# Fitting a nanobody to a FlgD Ig-like domain

How do you grip a surface where aromatic rings, glutamates and exposed backbone lie side by side? Burying a ring is usually favorable, but a polar group stripped of water needs a new partner. That is the problem posed by our target, a FlgD Ig-like domain-containing protein from a Calditrichota bacterium.

Here is the target: MFRREKTHKLLQETQSLEMPGEFNLAQNSPNPFSGQTAICFSVPQPGNIKIMVYNHREELQCTLHDGYLEPGSYRLIWNGSGSESRPLKPGSYHYCLQAEGFFVTRKLTITQVSK

And our starting nanobody: EVQLLESGGGLVQAGDSLRLSCAASGRTDSIYLMGWFRQAPGKEREFVAAINRRFGYTYYADSVKGRFTISRDNAKNTVYLQMNSLKPEDTAIYYCAASLEKAFGNLSDEELYNYWGQGTQVTVSS

The predicted pose of the binder on its target:
Amino acid sequence: MFRREKTHKLLQETQSLEMPGEFNLAQNSPNPFSGQTAICFSVPQPGNIKIMVYNHREELQCTLHDGYLEPGSYRLIWNGSGSESRPLKPGSYHYCLQAEGFFVTRKLTITQVSK
Amino acid sequence: EVQLLESGGGLVQAGDSLRLSCAASGRTDSIYLMGWFRQAPGKEREFVAAINRRFGYTYYADSVKGRFTISRDNAKNTVYLQMNSLKPEDTAIYYCAASLEKAFGNLSDEELYNYWGQGTQVTVSS
């Protein structure tokens, strides 16, 4: 039986009782990366949230999250695969957080696996 | 340096449509975000609509949602505001605004926008 590797998973970091007061999108870590990276973001009020990745030509490569989230801090673990679980080529990409009336992007870099 | 020039304002009757244009010049390759704000007499300037020129995301104030459409023509470095079903409360000076930064924040926040046009008057009679 063959299984597809999961491309990403979303974790809510709710160990603290303190809720975030504003939207935030952190720089992914590690960056550059070749295996896994973490994208951390915060949601101050409930609503629909999208986390998307675009290439340098601003073409959508994948959607890592698209759905309703409660307020909180979140960590999204991503293995660098795009739509249909195909690895993205090494290079520069943009990832973004989109919410109602809020939009922010940051750059990330995928490097080739050397070993 | 970016310069913004609004055009297309005028006097119309309630229910009419009007299309505003904002032509950008200068360092237009660096423009990340463009938007429209308006200021009615005696009121604070308020957000109307914004478009992320690179990724196409649009956002609207609740008071205009469904009636106004923001769009872009990147070849002409121009954004448009199509205003349908105009109401007397839409009467205002409309300002085009732009940001050169990969800004983080609420698109309705005036501090996000680094450059502003001189404004164009829209008057909607009842």

Every structure and outcome here comes from computation, not experiment. Numbering runs sequentially along each chain, not by an antibody scheme. All mutations are in the binder, and the parent is the best design so far.

## 1. Three tyrosines and a glycine

We begin with tyrosine 32 to alanine, tyrosine 57 to arginine, tyrosine 59 to phenylalanine and glycine 105 to glutamine. In CDR2, Tyr57 and Tyr59 cover the target from Gln98 to Gly101; the other two make little contact.

So, this variant versus the parent: it is predicted to bind more weakly. No reliable pose emerges to explain why, and we keep the starting design.

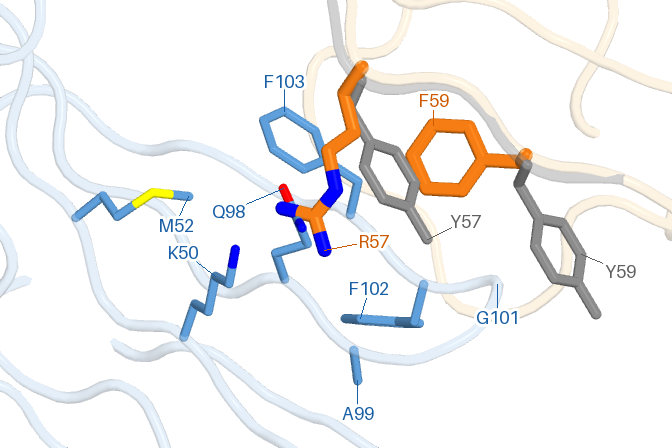
Tyrosine 57 to arginine and tyrosine 59 to phenylalanine, overlaid on the parent's pose, with old side chains gray, new ones orange, and target residues including Gln98 and Gly101 blue. Dashes in these pictures mark polar contacts in a single prediction; the discussion ignores those that don't recur across predictions.

## 2. Positions 55, 105 and 107

Next come phenylalanine 55 to tyrosine, glycine 105 to arginine and leucine 107 to alanine. Phe55 in CDR2 rests against target Tyr54, Glu58 and Phe103. In CDR3, Gly105 grazes the surface, while Leu107 contacts target Gly101 and Phe103.

On this prediction, these mutations would make binding far stronger, giving us a new parent.

Arg105 forms a salt bridge with target Glu22, hydrogen-bonds to the Phe23 backbone and lies against Phe102. Tyr55 keeps its neighbors, and Ala107 retains the backbone bond to target Gly101. Arginine plausibly suits this acidic, aromatic corner, but the pose also shifts, and no mutation is isolated.

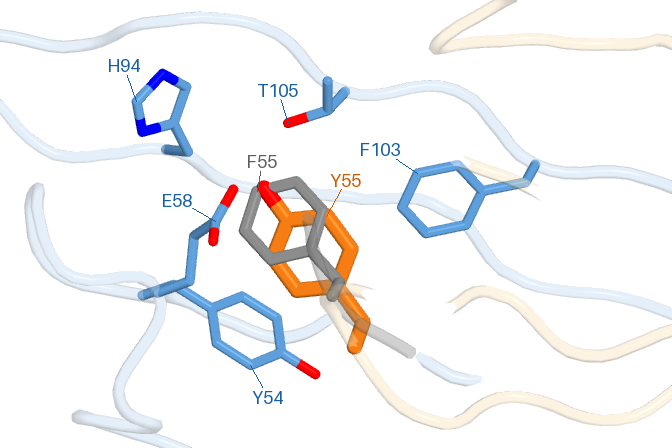
Phenylalanine 55 to tyrosine, beside target Tyr54, Glu58, His94 and Phe103.

## 3. Position 57

Now take tyrosine 57 to proline. This tyrosine hydrogen-bonds to target Tyr54 and touches Lys50, Cys96, Gln98 and Phe103.

Proline here: a worse predicted binder. Of those target contacts, only Gln98 and Phe103 remain, probably because proline lacks both the reach and the hydroxyl.

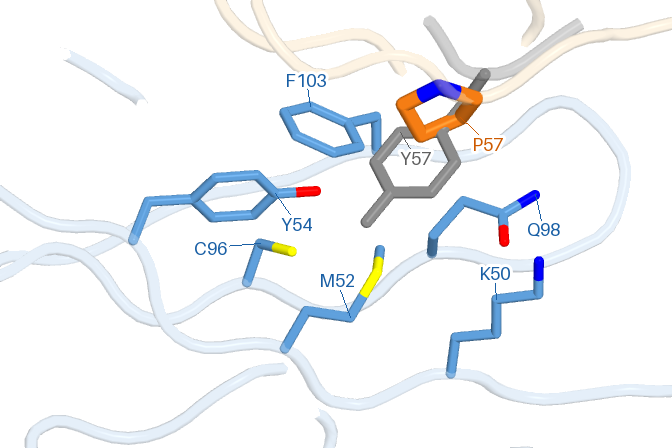
Tyrosine 57 to proline, near target Tyr54, Gln98 and Phe103.

## 4. Position 103

Consider alanine 103 to asparagine in CDR3, where the methyl group meets target Val104.

In this variant, predicted recognition of the target improves over the parent, so we carry it forward. Asn103 keeps that contact and adds a hydrogen bond to the backbone of target Thr105, the likely source of the gain.

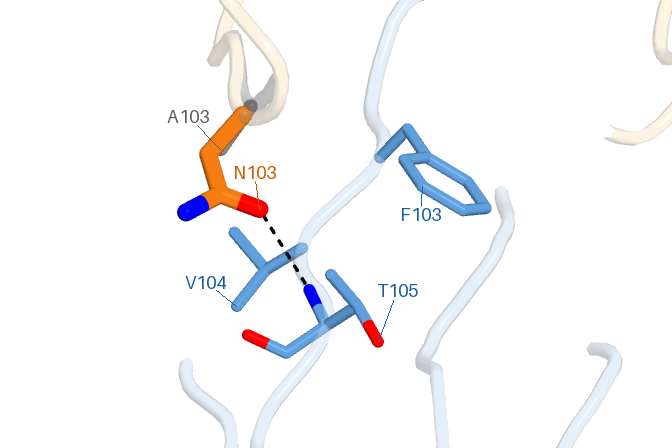
Alanine 103 to asparagine, beside target Val104 and Thr105.

## 5. Pairs in CDR2 and CDR3

We combine tyrosine 57 to proline, tyrosine 59 to asparagine, phenylalanine 104 to tyrosine and asparagine 106 to arginine. Tyr57 still bonds to target Tyr54, and Tyr59 touches target Gly101. Phe104 and Asn106 pair their backbones with target Phe103 and Gly101, respectively.

So, this variant versus the parent: it is predicted to bind more tightly, and becomes the parent.

The backbone pairing persists, and Asn59 hydrogen-bonds to target Glu100. Binder Tyr32 and Tyr55 gain bonds to target Glu58, and binder Asn103 gains another to target Thr105. Proline hurt on its own, so its companions may outweigh or accommodate it.

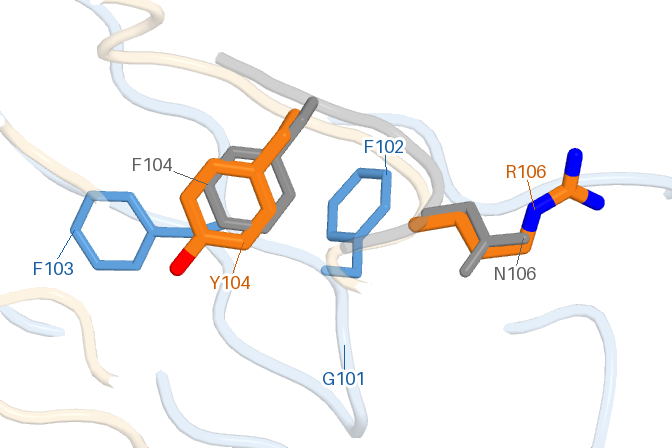
Phenylalanine 104 to tyrosine and asparagine 106 to arginine, along target Gly101 to Phe103.

## 6. Across the three loops

Here we have tyrosine 32 to asparagine, tyrosine 55 to phenylalanine and arginine 105 to glycine. Both tyrosines bond to target Glu58, Tyr55 also bonds to target His94, and Arg105 pairs with target Glu22.

On this prediction, binding would be far weaker. Phe55 keeps the packing without the hydrogen bonds, Asn32 finds no lasting partner, and Gly105 only brushes the target. Losing partners for both glutamates probably explains the drop.

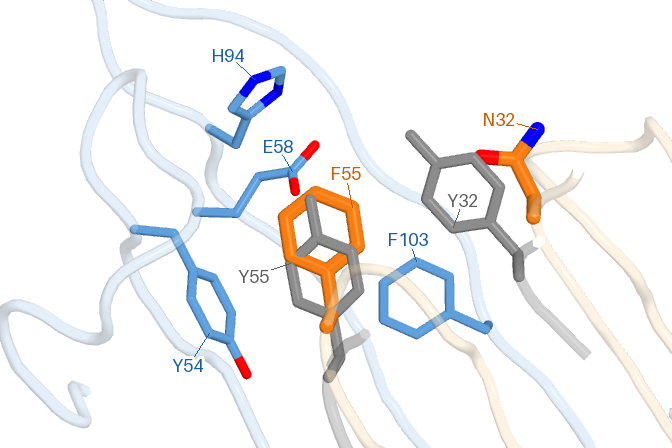
Tyrosine 55 to phenylalanine and tyrosine 32 to asparagine, near target Glu58 and His94.

## 7. CDR2 with position 103

Try arginine 54 to asparagine, tyrosine 55 to phenylalanine, proline 57 to threonine and asparagine 103 to leucine. Arg54 forms a salt bridge with target Glu58, beside binder Tyr55. Pro57 touches target Gln98 and Phe103, and Asn103 bonds to target Thr105.

Together: a far worse predicted binder. Its placement is uncertain, so lost charge and hydrogen bonding are only suspects.

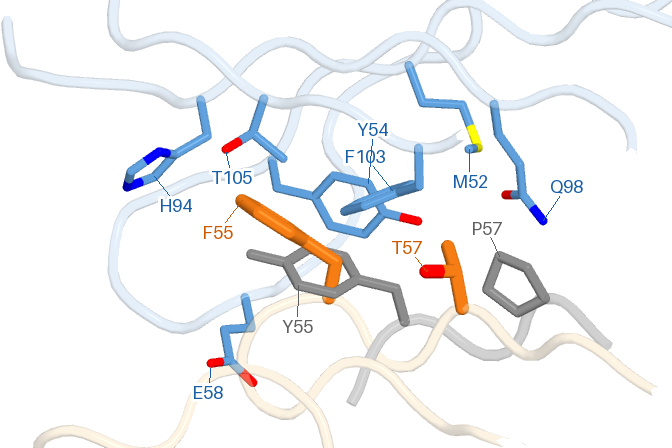
Tyrosine 55 to phenylalanine and proline 57 to threonine, near target Glu58, Gln98 and Phe103.

## 8. Adjacent pairs

Now we make arginine 54 to tyrosine, tyrosine 55 to leucine, lysine 102 to alanine and asparagine 103 to tyrosine. The first pair engages target Glu58, the second target Thr105.

In this variant, modelled recognition is far poorer than in the parent. There is no dependable pose, though removing positive charge near an acidic site may contribute.

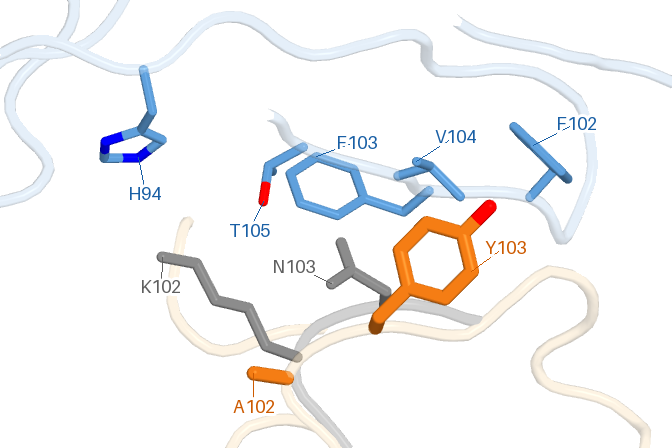
Asparagine 103 to tyrosine and lysine 102 to alanine, overlaid on the parent's pose near target Val104 and Thr105.

## 9. CDR2 with position 102

This design carries asparagine 52 to tyrosine, tyrosine 55 to phenylalanine, asparagine 59 to leucine and lysine 102 to glutamine. Asn52 skims target Phe103; the others engage target Glu58, Glu100 and Thr105, respectively.

So, against the parent, it is expected to bind far more weakly.

The pose moves, and Tyr52 and Gln102 find new bonds to target backbone. But Leu59 cannot hydrogen-bond to target Glu100, Tyr32 releases target Glu58, and Asn103 leaves target Val104. Apparently the new contacts do not repay the losses.

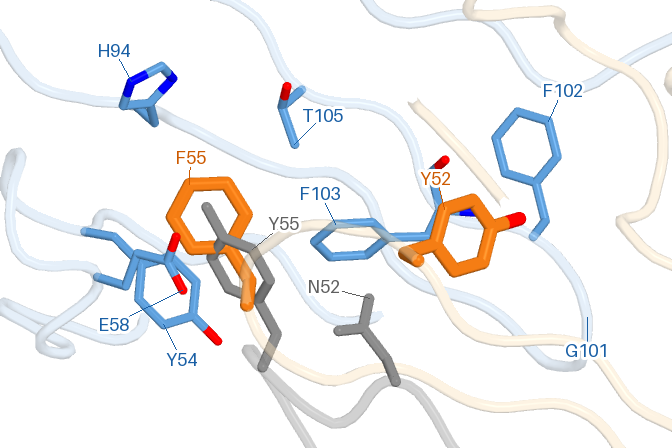
Tyrosine 55 to phenylalanine and asparagine 52 to tyrosine, near target Glu58 and Phe103.

## 10. Positions 54, 55, 103 and 104

Next are arginine 54 to methionine, tyrosine 55 to tryptophan, asparagine 103 to serine and tyrosine 104 to phenylalanine. The first two hold target Glu58; the others line target Gly101 through Thr105.

On this prediction, the mutations would make binding far weaker.

Phe104 preserves its contacts, but Ser103 bonds only to the backbone of target Thr105. Binder Arg53 takes over the salt bridge. Trp55 sits against target Gln98 and Phe103, which binder Pro57 loses, suggesting that the larger ring rearranges CDR2's fit.

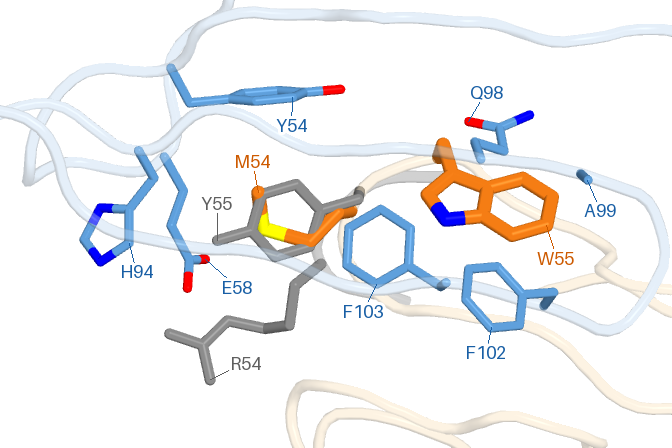
Tyrosine 55 to tryptophan and arginine 54 to methionine, near target Glu58, Gln98 and Phe103.

## 11. Moving positive charge

Consider tyrosine 32 to arginine, arginine 105 to lysine and arginine 106 to serine. Their present target partners include Glu58, Glu22 and Gly101, respectively.

This set: a far worse predicted binder. Arg32 and Lys105 both form salt bridges, yet the bonds from positions 105 and 106 to the target backbone at Phe23 and Gly101 disappear. Charge alone seems insufficient; arginine's flat guanidinium offers bonding geometry that lysine lacks.

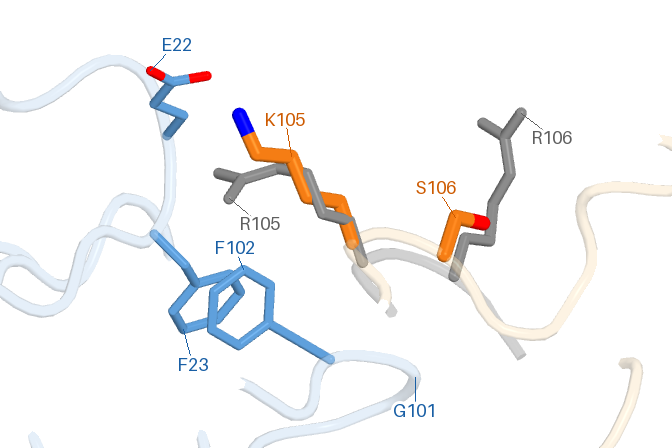
Arginine 105 to lysine and arginine 106 to serine, near target Glu22, Phe23 and Gly101.

## 12. Within CDR3

Take asparagine 103 to tyrosine, arginine 105 to phenylalanine and alanine 107 to arginine. These positions contact target Thr105, Glu22 and Gly101, respectively.

Here, computed recognition is far poorer than the parent's. No trustworthy pose results; added bulk and the missing charge at 105 are both possible causes.

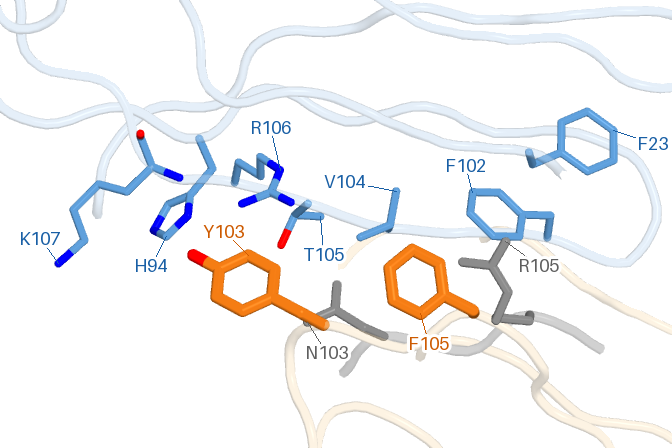
Asparagine 103 to tyrosine and arginine 105 to phenylalanine, overlaid on the parent's pose near target Phe102 and Thr105.

## 13. CDR1 with CDR3

Now come tyrosine 32 to glutamine, tyrosine 104 to phenylalanine, arginine 105 to tyrosine and alanine 107 to glycine. In order, they engage target Glu58, Phe103, Glu22 and Gly101.

So, this variant versus the parent: far weaker predicted binding. Tyr105 lies against target Phe102 and Val104 without arginine's polar contacts, while Gln32 and Gly107 scarcely reach their partners. Aromatic packing apparently cannot compensate.

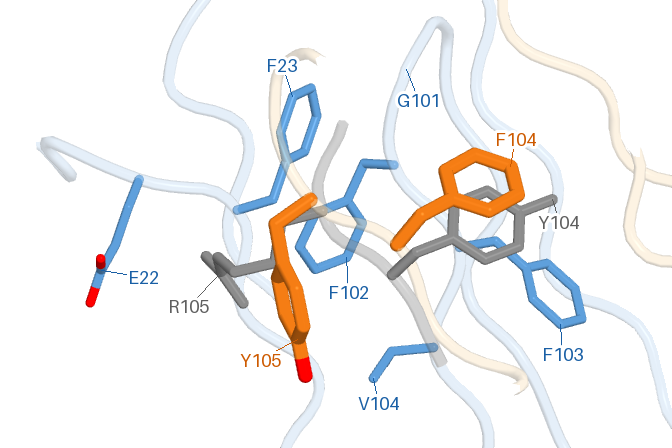
Tyrosine 104 to phenylalanine and arginine 105 to tyrosine, near target Glu22, Phe102 and Val104.

## 14. Positions 52, 55 and 105

We try asparagine 52 to isoleucine, tyrosine 55 to asparagine and arginine 105 to lysine. Asn52 grazes target Phe103, Tyr55 rests against it, and Arg105 bridges to target Glu22.

On this prediction, binding would be far weaker. Without a settled pose, we can only suspect the missing ring and guanidinium.

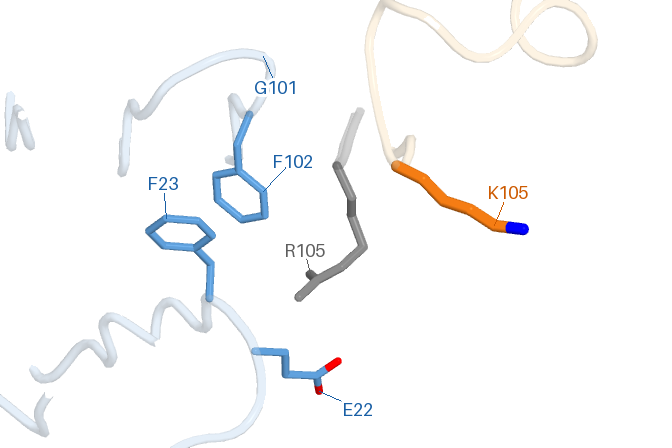
Arginine 105 to lysine, overlaid on the parent's pose near target Glu22, Phe23 and Phe102.

## 15. Three basic residues and a tyrosine

Consider arginine 54 to methionine, tyrosine 55 to asparagine, lysine 102 to histidine and arginine 105 to valine. The first two contact target Glu58, the others target Thr105 and Glu22.

This combination: a far worse predicted binder. Its pose is unresolved, but neither methionine nor valine can replace an arginine's salt bridge, a plausible cause.

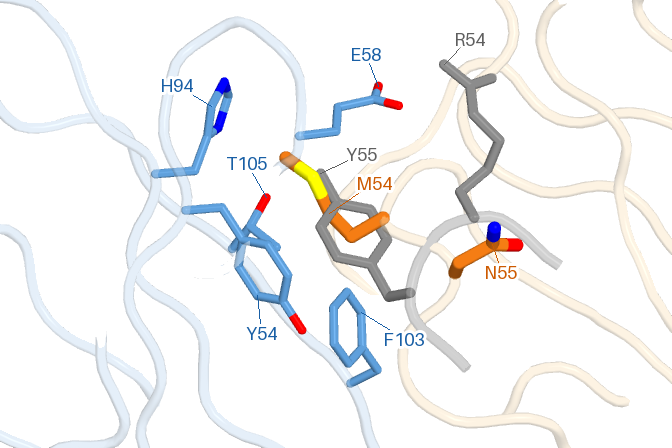
Arginine 54 to methionine and tyrosine 55 to asparagine, near target Tyr54, Glu58 and His94.

## What this target wants

Design 5, which accumulates the mutations of designs 2, 4 and 5, is our best and is predicted to bind far better than the start.

Its sequence is: EVQLLESGGGLVQAGDSLRLSCAASGRTDSIYLMGWFRQAPGKEREFVAAINRRYGPTNYADSVKGRFTISRDNAKNTVYLQMNSLKPEDTAIYYCAASLEKNYRRASDEELYNYWGQGTQVTVSS

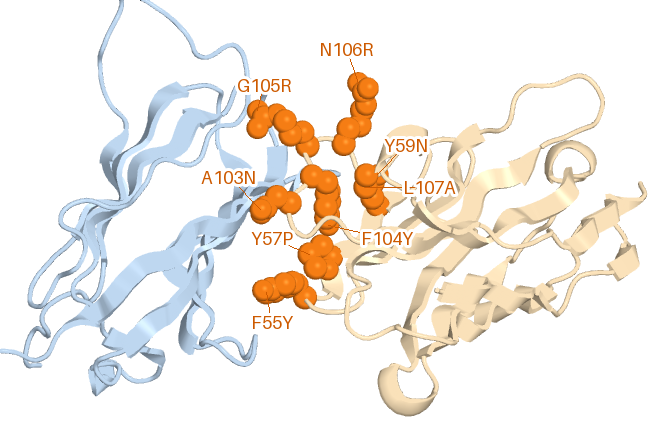
The final complex, with the target pale blue, the binder pale orange and side chains differing from the start as orange spheres.

The predictions favor a CDR3 whose backbone pairs with target Gly101 and Phe103, with an aromatic ring at binder position 104 and asparagine at 103, the only gain isolated by a single mutation. They also favor partners for the glutamates: binder Arg105 for target Glu22; binder Tyr32, Arg54 and Tyr55 for target Glu58; and binder Asn59 and framework Lys65 for target Glu100.

They disfavor introducing proline at 57 alone, and every design replacing binder Tyr55 or Arg105 fares far worse, though always alongside other mutations. At those two positions, the predictions favor side chains that both pack and hydrogen-bond, so avoid substitutes that keep only the ring or only the charge.